# Residue choices at a helical interface on a Pseudomonadota acyltransferase

The target is an acyltransferase from Pseudomonadota, and the chain shown may be one domain of it. The binder is an 81-residue minibinder. Both chains are numbered sequentially.

Target sequence: MSDPGGPVLGQTDALLDIDGSALLGEISLALARQCRRHLDIVSRHLDPAVYDNDDFAEAVKRIALGNRHARIRLFIVDPRPLVSRGHRLLDLAERLSSFVQVRVAAPLQKEFNEAILLADRKGYAHRRFADRFEGTANFNDPRLAAALADRIDELWERGLPDPNFRRLHL

Starting design: DDDDDEGLTPAQKRRRALRRFLRDLAIVLSIYAENLAERARRAGEEDEEELEEEEEEDEENFRFNTTYLYSEYLHELRKNQ

Modelled complex:
Amino acid sequence: MSDPGGPVLGQTDALLDIDGSALLGEISLALARQCRRHLDIVSRHLDPAVYDNDDFAEAVKRIALGNRHARIRLFIVDPRPLVSRGHRLLDLAERLSSFVQVRVAAPLQKEFNEAILLADRKGYAHRRFADRFEGTANFNDPRLAAALADRIDELWERGLPDPNFRRLHL
Amino acid sequence: DDDDDEGLTPAQKRRRALRRFLRDLAIVLSIYAENLAERARRAGEEDEEELEEEEEEDEENFRFNTTYLYSEYLHELRKNQ
């Protein structure tokens, strides 16, 4: 049974403080499960402790397979650790390439050190320091979500498509 | 070059491709069924025109995604021959 008292994407405007990878994972999963069309993830290495698990990958896959117009963007600042390790979201990008796109930081972007998950341009989880599991989230903050969307779009437009992830089948 | 397929026979590769396709197809079917049940629960409580538009959208998504998955499955089979 769903928790009717939990935050609802696009409805619940409440700032949530995140402290720890477990809470970040719970919030990120809830955002992804309620996301219907657009999911953006900006991360240095795709935060394996948060995103590299079956529940999260299933939530993302259901976005893609539930809507023919779905768009999922994975922006990775430094993909090098992922080449040898692999990551379930990169596996999805390979198999569902019409829905899941990957770009990597261009040289001028390599110092970007924040992490952002943005769901349907309405809700987010945002960390100011990518190597810490501290941050904030809100399931409905259209103003901040729009600002985050603009920052993500700018990163994305200047980012580099990386065909190695598609061929390496990470 | 089959780095991610190292050690797999052609038959094993075909079985893996089929298993992946069937798993993803089951997800598409479950989403369609969930949406159908949701609309049935809302019947009579919502604008009928809106519910019909949702049904048409779900049918288009179902058609597109099943065709897409089958196409990807056939591509995987040709790649692994």

Structures and outcomes alike are computed: the direction of every binding change is a prediction that no measurement has confirmed.

## The starting design and how it sits

The starting design lays two helices on a patch of the target formed by helix residues E58 to G66, D91 and R95, and by the loops N67–R68 and L96–F99. The patch mixes positive charge (K61, R62, R68, R95) with greasy or aromatic surface (L65, L96, F99).

Binder helix 1 brings D24, in a salt bridge with target K61, and E34, in another with R62. Between them, I27, V28 and I31 pack around L65. Binder helix 2 brings E57, which pairs with R68, and N61, which hydrogen-bonds to R68. Further along, F64 packs against R68 and F99, N65 bonds to the backbone of L65, and Y68 reaches the 96–99 loop. This is the first working design, and each trial is compared with the working design of its moment.

## Helix 2 over R68 and the 96–99 loop

Trial 1 combines E57Q + E60P + Y68F. The variant is likely a much looser binder than the working design, which stays as it is. Before the change, binder E57 pairs with target R68, E60 packs on R68, and Y68 packs on L96, S98 and F99 while its side chain hydrogen-bonds to the backbone of S97 and S98. The model gives no reliable placement for the new residues. Proline fits poorly inside a helix, which may contribute, but the three substitutions cannot be separated.

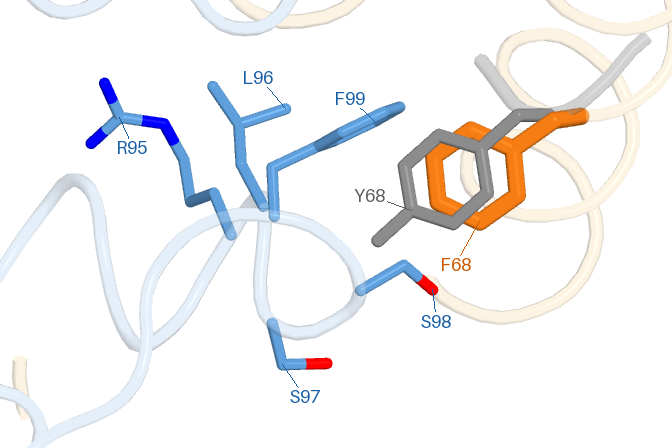
Close-up of Y68F, laid onto the earlier design's pose, near target R95, L96, S97, S98 and F99, with the old side chain gray, the new one orange and the target blue. The close-ups each come from a single predicted structure, whose polar contacts are dashed; the text counts only contacts that most of the models share.

Trial 2 combines E34Q + N61D + F64W. Binding-wise, this variant is predicted to be severely impaired, and the working design is kept. E34 gives up the negative charge that pairs with target R62, N61 exchanges its amide for an acid beside R68, and F64 becomes a bulkier aromatic where it packs on R68 and F99. The complex is not modelled dependably, so the new contacts are unknown. Losing the charge opposite R62 is one plausible cause among three changes.

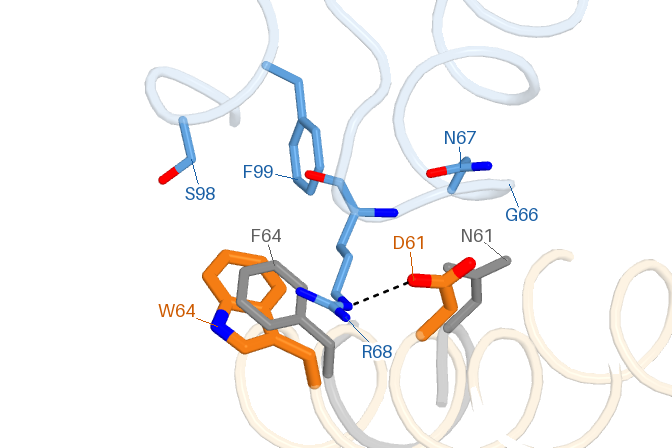
Close-up of N61D and F64W near target G66, N67, R68, S98 and F99.

Trial 3 combines I27H + Y68L. Introduced into the working design, the pair is predicted to produce a large loss in binding, so neither substitution is carried forward. I27 sits on helix 1, packed on target K61, R62 and L65; Y68 sits on helix 2 against the 96–99 loop. Leucine has no polar group to replace the tyrosine's hydrogen bonds to S97 and S98, a likely part of the loss. The pose is too uncertain to show what histidine does at 27.

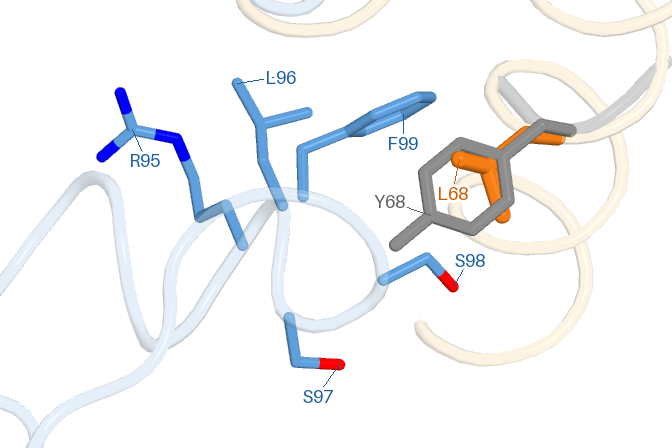
Close-up of Y68L, laid onto the earlier design's pose, near target R95, L96, S97, S98 and F99.

## N61 and N65 beside the 65–68 turn

Trial 4 combines D4S + N61D. Predicted binding holds steady against the working design, which is retained unchanged. Residue 4 lies in the binder's leading loop and has no steady contact before or after. At 61, aspartate still packs on target N67 and bonds to the backbone of R68, while a salt bridge with R68 replaces the asparagine's side-chain hydrogen bond. The likely reason for the even result is that an acid and an amide of similar size both suit an arginine.

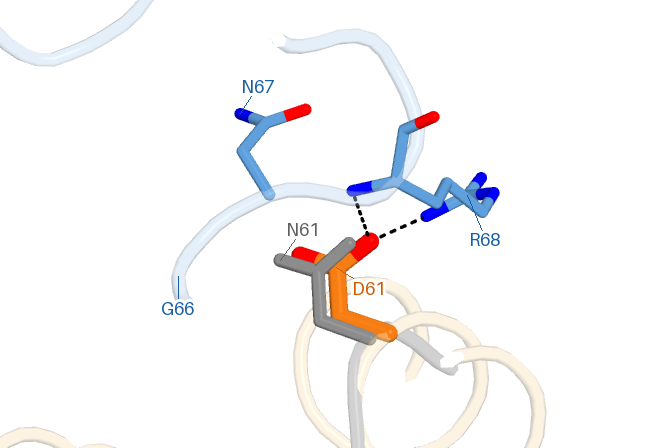
Close-up of N61D near target G66, N67 and R68.

Trial 5 combines D4S + N65E. This pair is predicted to weaken binding strongly, and the working design stands. D4S is the same loop substitution as in trial 4, where its variant holds level, so suspicion falls on N65E. The asparagine packs on target L65 and hydrogen-bonds to its backbone. Glutamate is longer and charged, and probably suits this snug, neutral contact poorly, though its new position is not resolved with any certainty.

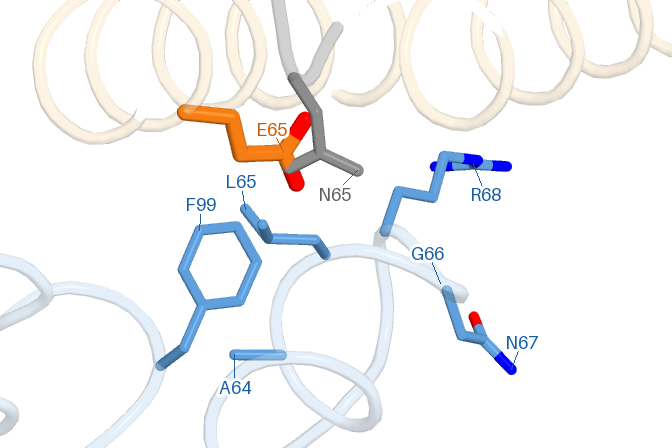
Close-up of N65E near target A64, L65, G66, N67, R68 and F99.

Trial 6 combines E57D + Y68H. The variant is likely a looser binder than the working design, and it is set aside. At 57, aspartate keeps the salt bridge with target R68 and adds a hydrogen bond from its own backbone. At 68, histidine makes only marginal contact with R95, L96 and F99, and the tyrosine's bonds to S97 and S98 are gone. Since the visible losses sit at 68, the smaller ring there is the likelier cause.

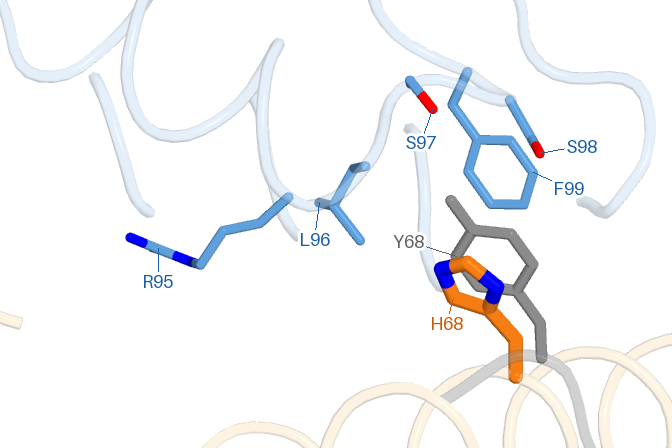
Close-up of Y68H near target R95, L96, S97, S98 and F99.

Trial 7 combines I31Y + N61D. Binding-wise, the variant is predicted to be severely impaired, and the working design does not change. I31 lies mid-helix 1, packed on target R62, L65 and G66. N61D is compatible with level binding in trial 4, so I31Y is the more probable source of trouble. Tyrosine is much larger than isoleucine and may not fit where I31 nestles, but the model yields no trustworthy contacts to confirm this.

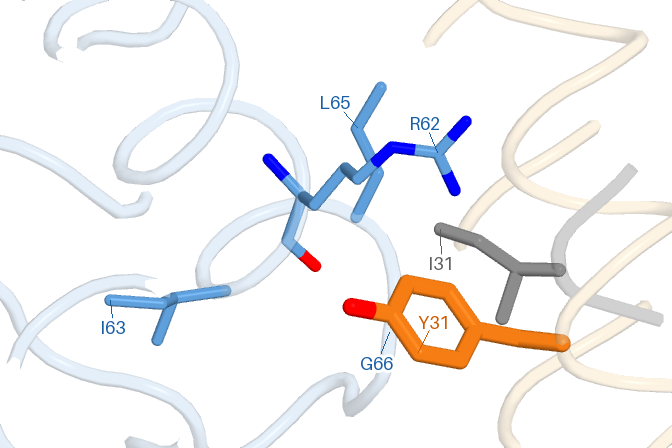
Close-up of I31Y near target R62, I63, L65 and G66.

## Helix 1 around L65, and the aromatic pair on helix 2

Trial 8 combines D3E + I27M + T67K. Introduced into the working design, the set is predicted to produce a gain in binding, and all three substitutions are carried forward. Residues 3 and 67 have no steady target contact before or after. At 27, methionine keeps the isoleucine's packing on target K61, R62 and L65 and also reaches E58. Its longer, flexible, still greasy side chain probably helps, although the silent substitutions cannot be excluded.

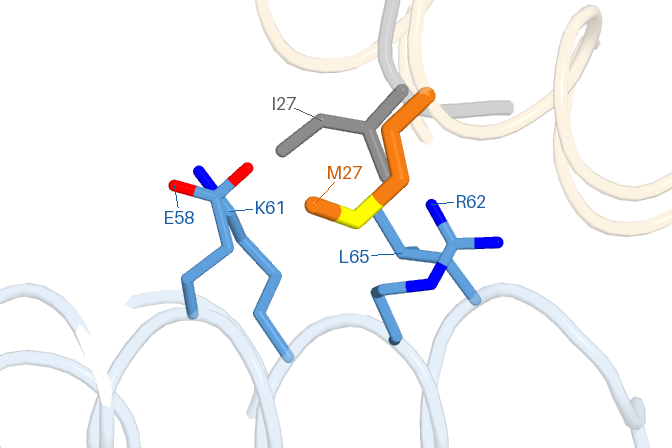
Close-up of I27M near target E58, K61, R62 and L65.

Trial 9 combines F64Y + Y68L. Predicted binding deteriorates against the new working design, which remains in place. Tyrosine at 64 keeps the packing on target R68 and F99. At 68, the tyrosine packs on S98 and F99 in this working design, whereas leucine touches only F99. Elsewhere, D24 no longer packs on L65 and N61 loses a bond to the backbone of G66. The contacts point to the loss of the ring at 68, without proving it.

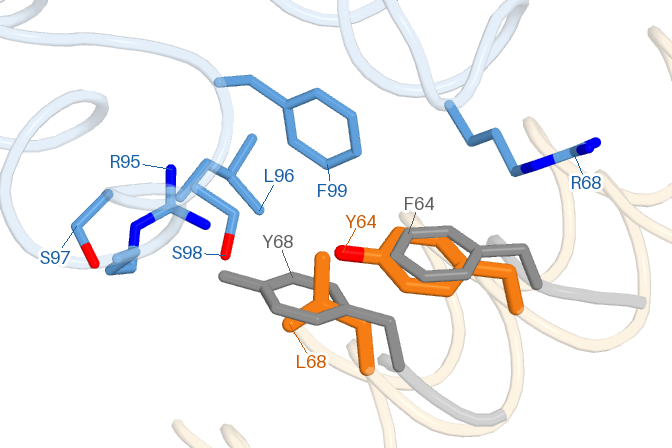
Close-up of F64Y and Y68L near target R68, R95, L96, S97, S98 and F99.

Trial 10 combines D24S + M27R. This pair is predicted to weaken binding greatly, and the working design is kept. D24 forms salt bridges with target K61 and R95 and packs on L65; M27 packs on E58, K61, R62 and L65. Serine removes a negative charge and arginine adds a positive one, next to a target surface already rich in positive charge. Repulsion is therefore a reasonable explanation, though the new contacts cannot be read.

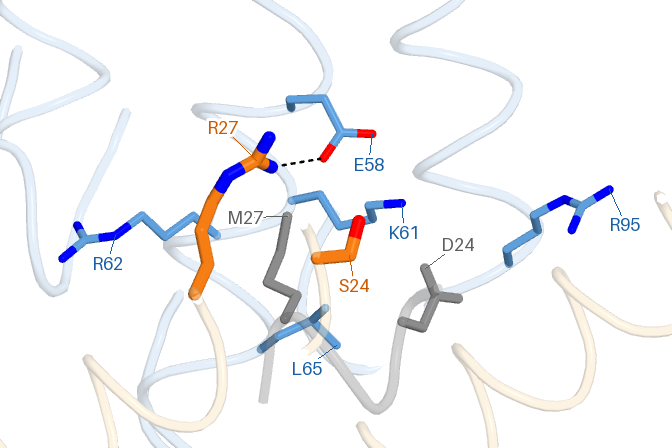
Close-up of D24S and M27R near target E58, K61, R62, L65 and R95.

## The 57–65 stretch and the charged edge of helix 1

Trial 11 combines E57Q + N65H. The variant is likely a tighter binder than the working design, and both substitutions are adopted. At 57, glutamine exchanges a salt bridge with target R68 for a hydrogen bond. At 65, histidine bonds to the backbone of A64 and L65 and packs on L65, G66, N67, R68 and F99, where asparagine packs on L65 alone. E60 gains a salt bridge with R68 and Y68 gains packing on L96, while D24 loses its packing on L65. The broader aromatic ring at 65 is the probable main contributor.

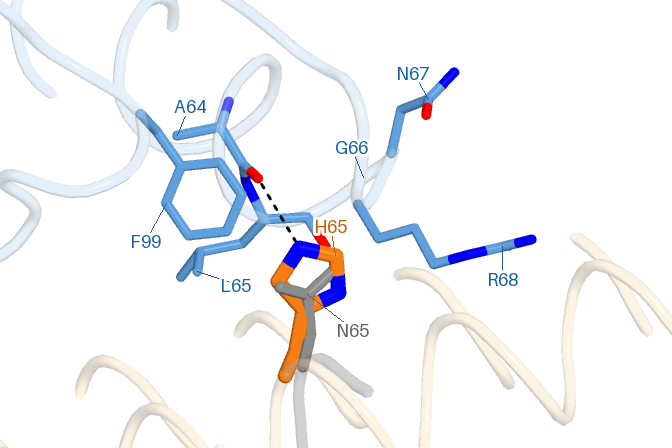
Close-up of N65H near target A64, L65, G66, N67, R68 and F99.

Trial 12 combines D5E + D24G. Binding-wise, the variant is predicted to be severely impaired, so the working design holds. Residue 5 is in the leading loop and meets nothing on the target in either version. At 24, the salt bridges with target K61 and R95 vanish, leaving glycine only a faint brush with K61 and L65. Losing the acid is the likely cause, since glycine has no side chain to offer.

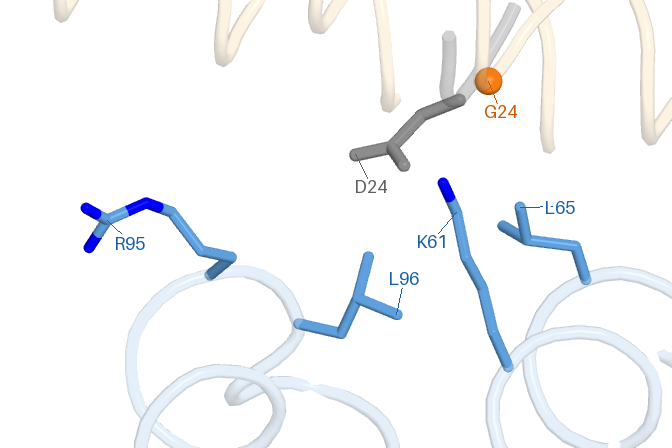
Close-up of D24G near target K61, L65, R95 and L96.

Trial 13 combines D5Y + I31E. Introduced into the working design, the pair is predicted to produce a large loss in binding, and it is not carried forward. I31 packs on target R62, L65 and G66, while D5 has no steady contact. Glutamate puts a charge where a greasy side chain covers L65, a probable penalty that the nearby R62 does not appear to offset. The modelled pose is not dependable enough to show where either new residue goes.

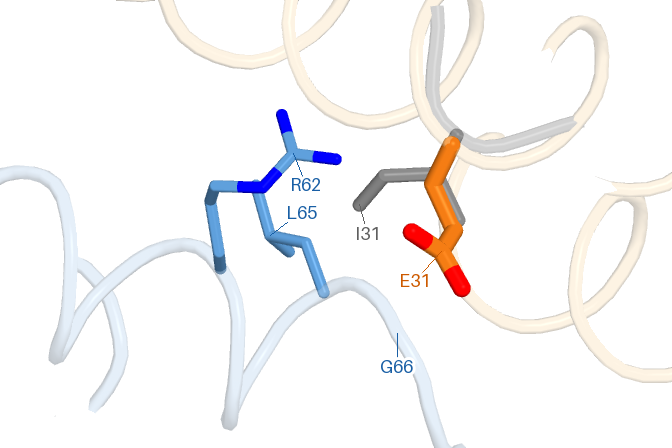
Close-up of I31E, laid onto the earlier design's pose, near target R62, L65 and G66.

Trial 14 combines D24R + E34L + Y68R. Predicted binding deteriorates sharply against the working design, which is left as it is. D24 pairs with target K61 and R95, E34 pairs with R62, and Y68 packs and hydrogen-bonds along the 96–99 loop. The variant removes both acids and adds two arginines, so charge repulsion is a likely factor. The separate shares of the three substitutions remain unknown, as do their contacts.

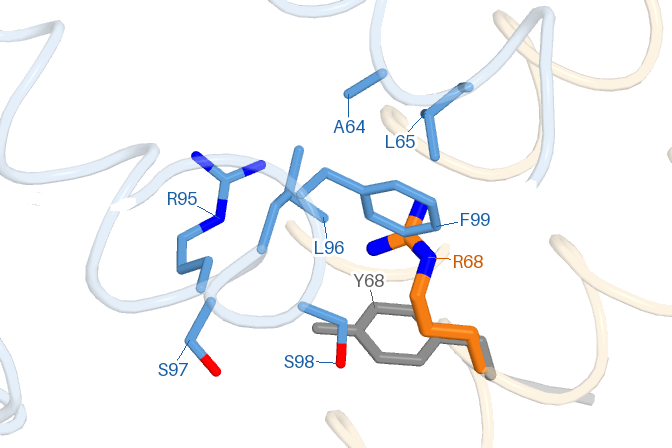
Close-up of Y68R, laid onto the earlier design's pose, near target A64, L65, R95, L96, S97, S98 and F99.

## The far end of helix 2 and the F64 contact

Trial 15 combines D2I + E72N. This pair is predicted to strengthen binding, and it enters the working design. Residue 2 has no steady contact before or after. At 72, glutamate only grazes target R95, while the asparagine side chain hydrogen-bonds to the backbone of R95. D24 also packs on L65 again. The shorter, neutral amide plausibly accounts for the gain, though D2I cannot be ruled out.

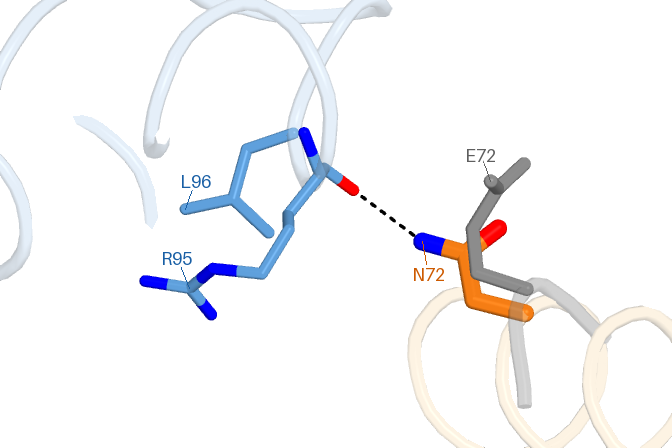
Close-up of E72N near target R95 and L96.

Trial 16 combines E34K + F64V + L69H. The variant is likely a much looser binder than the working design, which is retained. E34 holds a salt bridge with target R62, F64 packs on R68 and F99, and L69 makes slight contact with L65 and L96. Lysine at 34 sets positive charge against positive charge, a probable source of loss. No reliable pose emerges, so the parts played by valine and histidine stay open.

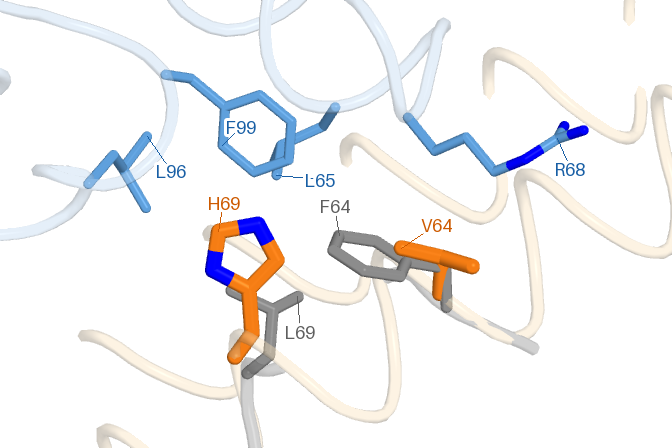
Close-up of F64V and L69H, laid onto the earlier design's pose, near target L65, R68, L96 and F99.

Trial 17 combines D4L + F64S. Binding-wise, the variant is predicted to be severely impaired, and the working design stands. D4 lies near target D91, a like charge that leucine would remove. F64 packs on R68 and F99, and serine is too small and polar to replace that aromatic surface, which probably outweighs any relief at residue 4. The new contacts themselves are not resolved.

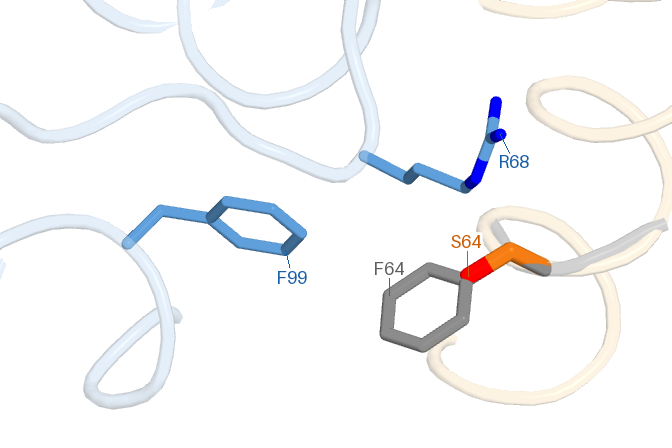
Close-up of F64S, laid onto the earlier design's pose, near target R68 and F99.

## The best design

The overall best is the working design that emerges from trial 15. It combines D2I + D3E + I27M + E57Q + N65H + T67K + E72N and is predicted to bind far better than the starting design.

Final design: DIEDDEGLTPAQKRRRALRRFLRDLAMVLSIYAENLAERARRAGEEDEEELEEEEEQDEENFRFHTKYLYSNYLHELRKNQ

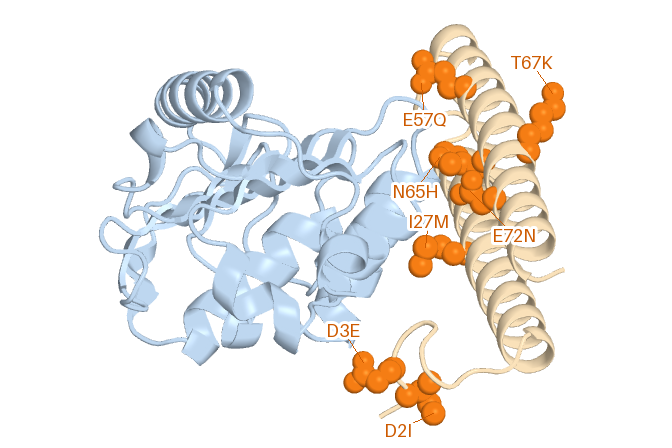
The whole final complex, with the target pale blue, the binder pale orange and the side chains that differ from the start shown as orange spheres.

## What this target wants from a binder

The predictions favor acids on helix 1 facing the target's basic residues. D24 answers K61 and R95, and E34 answers R62. Every variant that removes either acid is predicted to lose heavily; the evidence is cleanest for D24G, whose partner D5E touches nothing, and less certain at 34, where other substitutions always come along.

Between those acids, the surface around L65 favors greasy side chains of the right shape. Methionine at 27 fits the predicted gain, while histidine and arginine there appear only in losing combinations. Isoleucine at 31 looks worth keeping, since both a large tyrosine and a charged glutamate accompany large losses.

On helix 2, position 68 favors tyrosine, which combines an aromatic face for L96 and F99 with hydrogen bonds to S97 and S98. Phenylalanine, leucine, histidine and arginine all feature in weaker variants, though never alone. Position 64 favors an aromatic of phenylalanine's size: tyrosine preserves the contacts in a losing pair, and tryptophan, valine and serine all occur in heavy losses.

Position 65 favors a neutral side chain that can bond to the target's backbone. Histidine adds packing and accompanies a gain, whereas glutamate is the likely cause of a large loss. Near R68, position 61 accepts either asparagine or aspartate. Position 57 seems not to need a full charge, because glutamine is part of a gain there, and its bond to R68 is not among the steady contacts of the final model. At 72, asparagine's bond to the backbone of R95 looks useful.

The main things to avoid are added positive charge facing K61, R62 and R95, charge placed over L65, and the loss of aromatic surface against F99. Most substitutions are tested in company, so these are preferences to test further, not settled rules.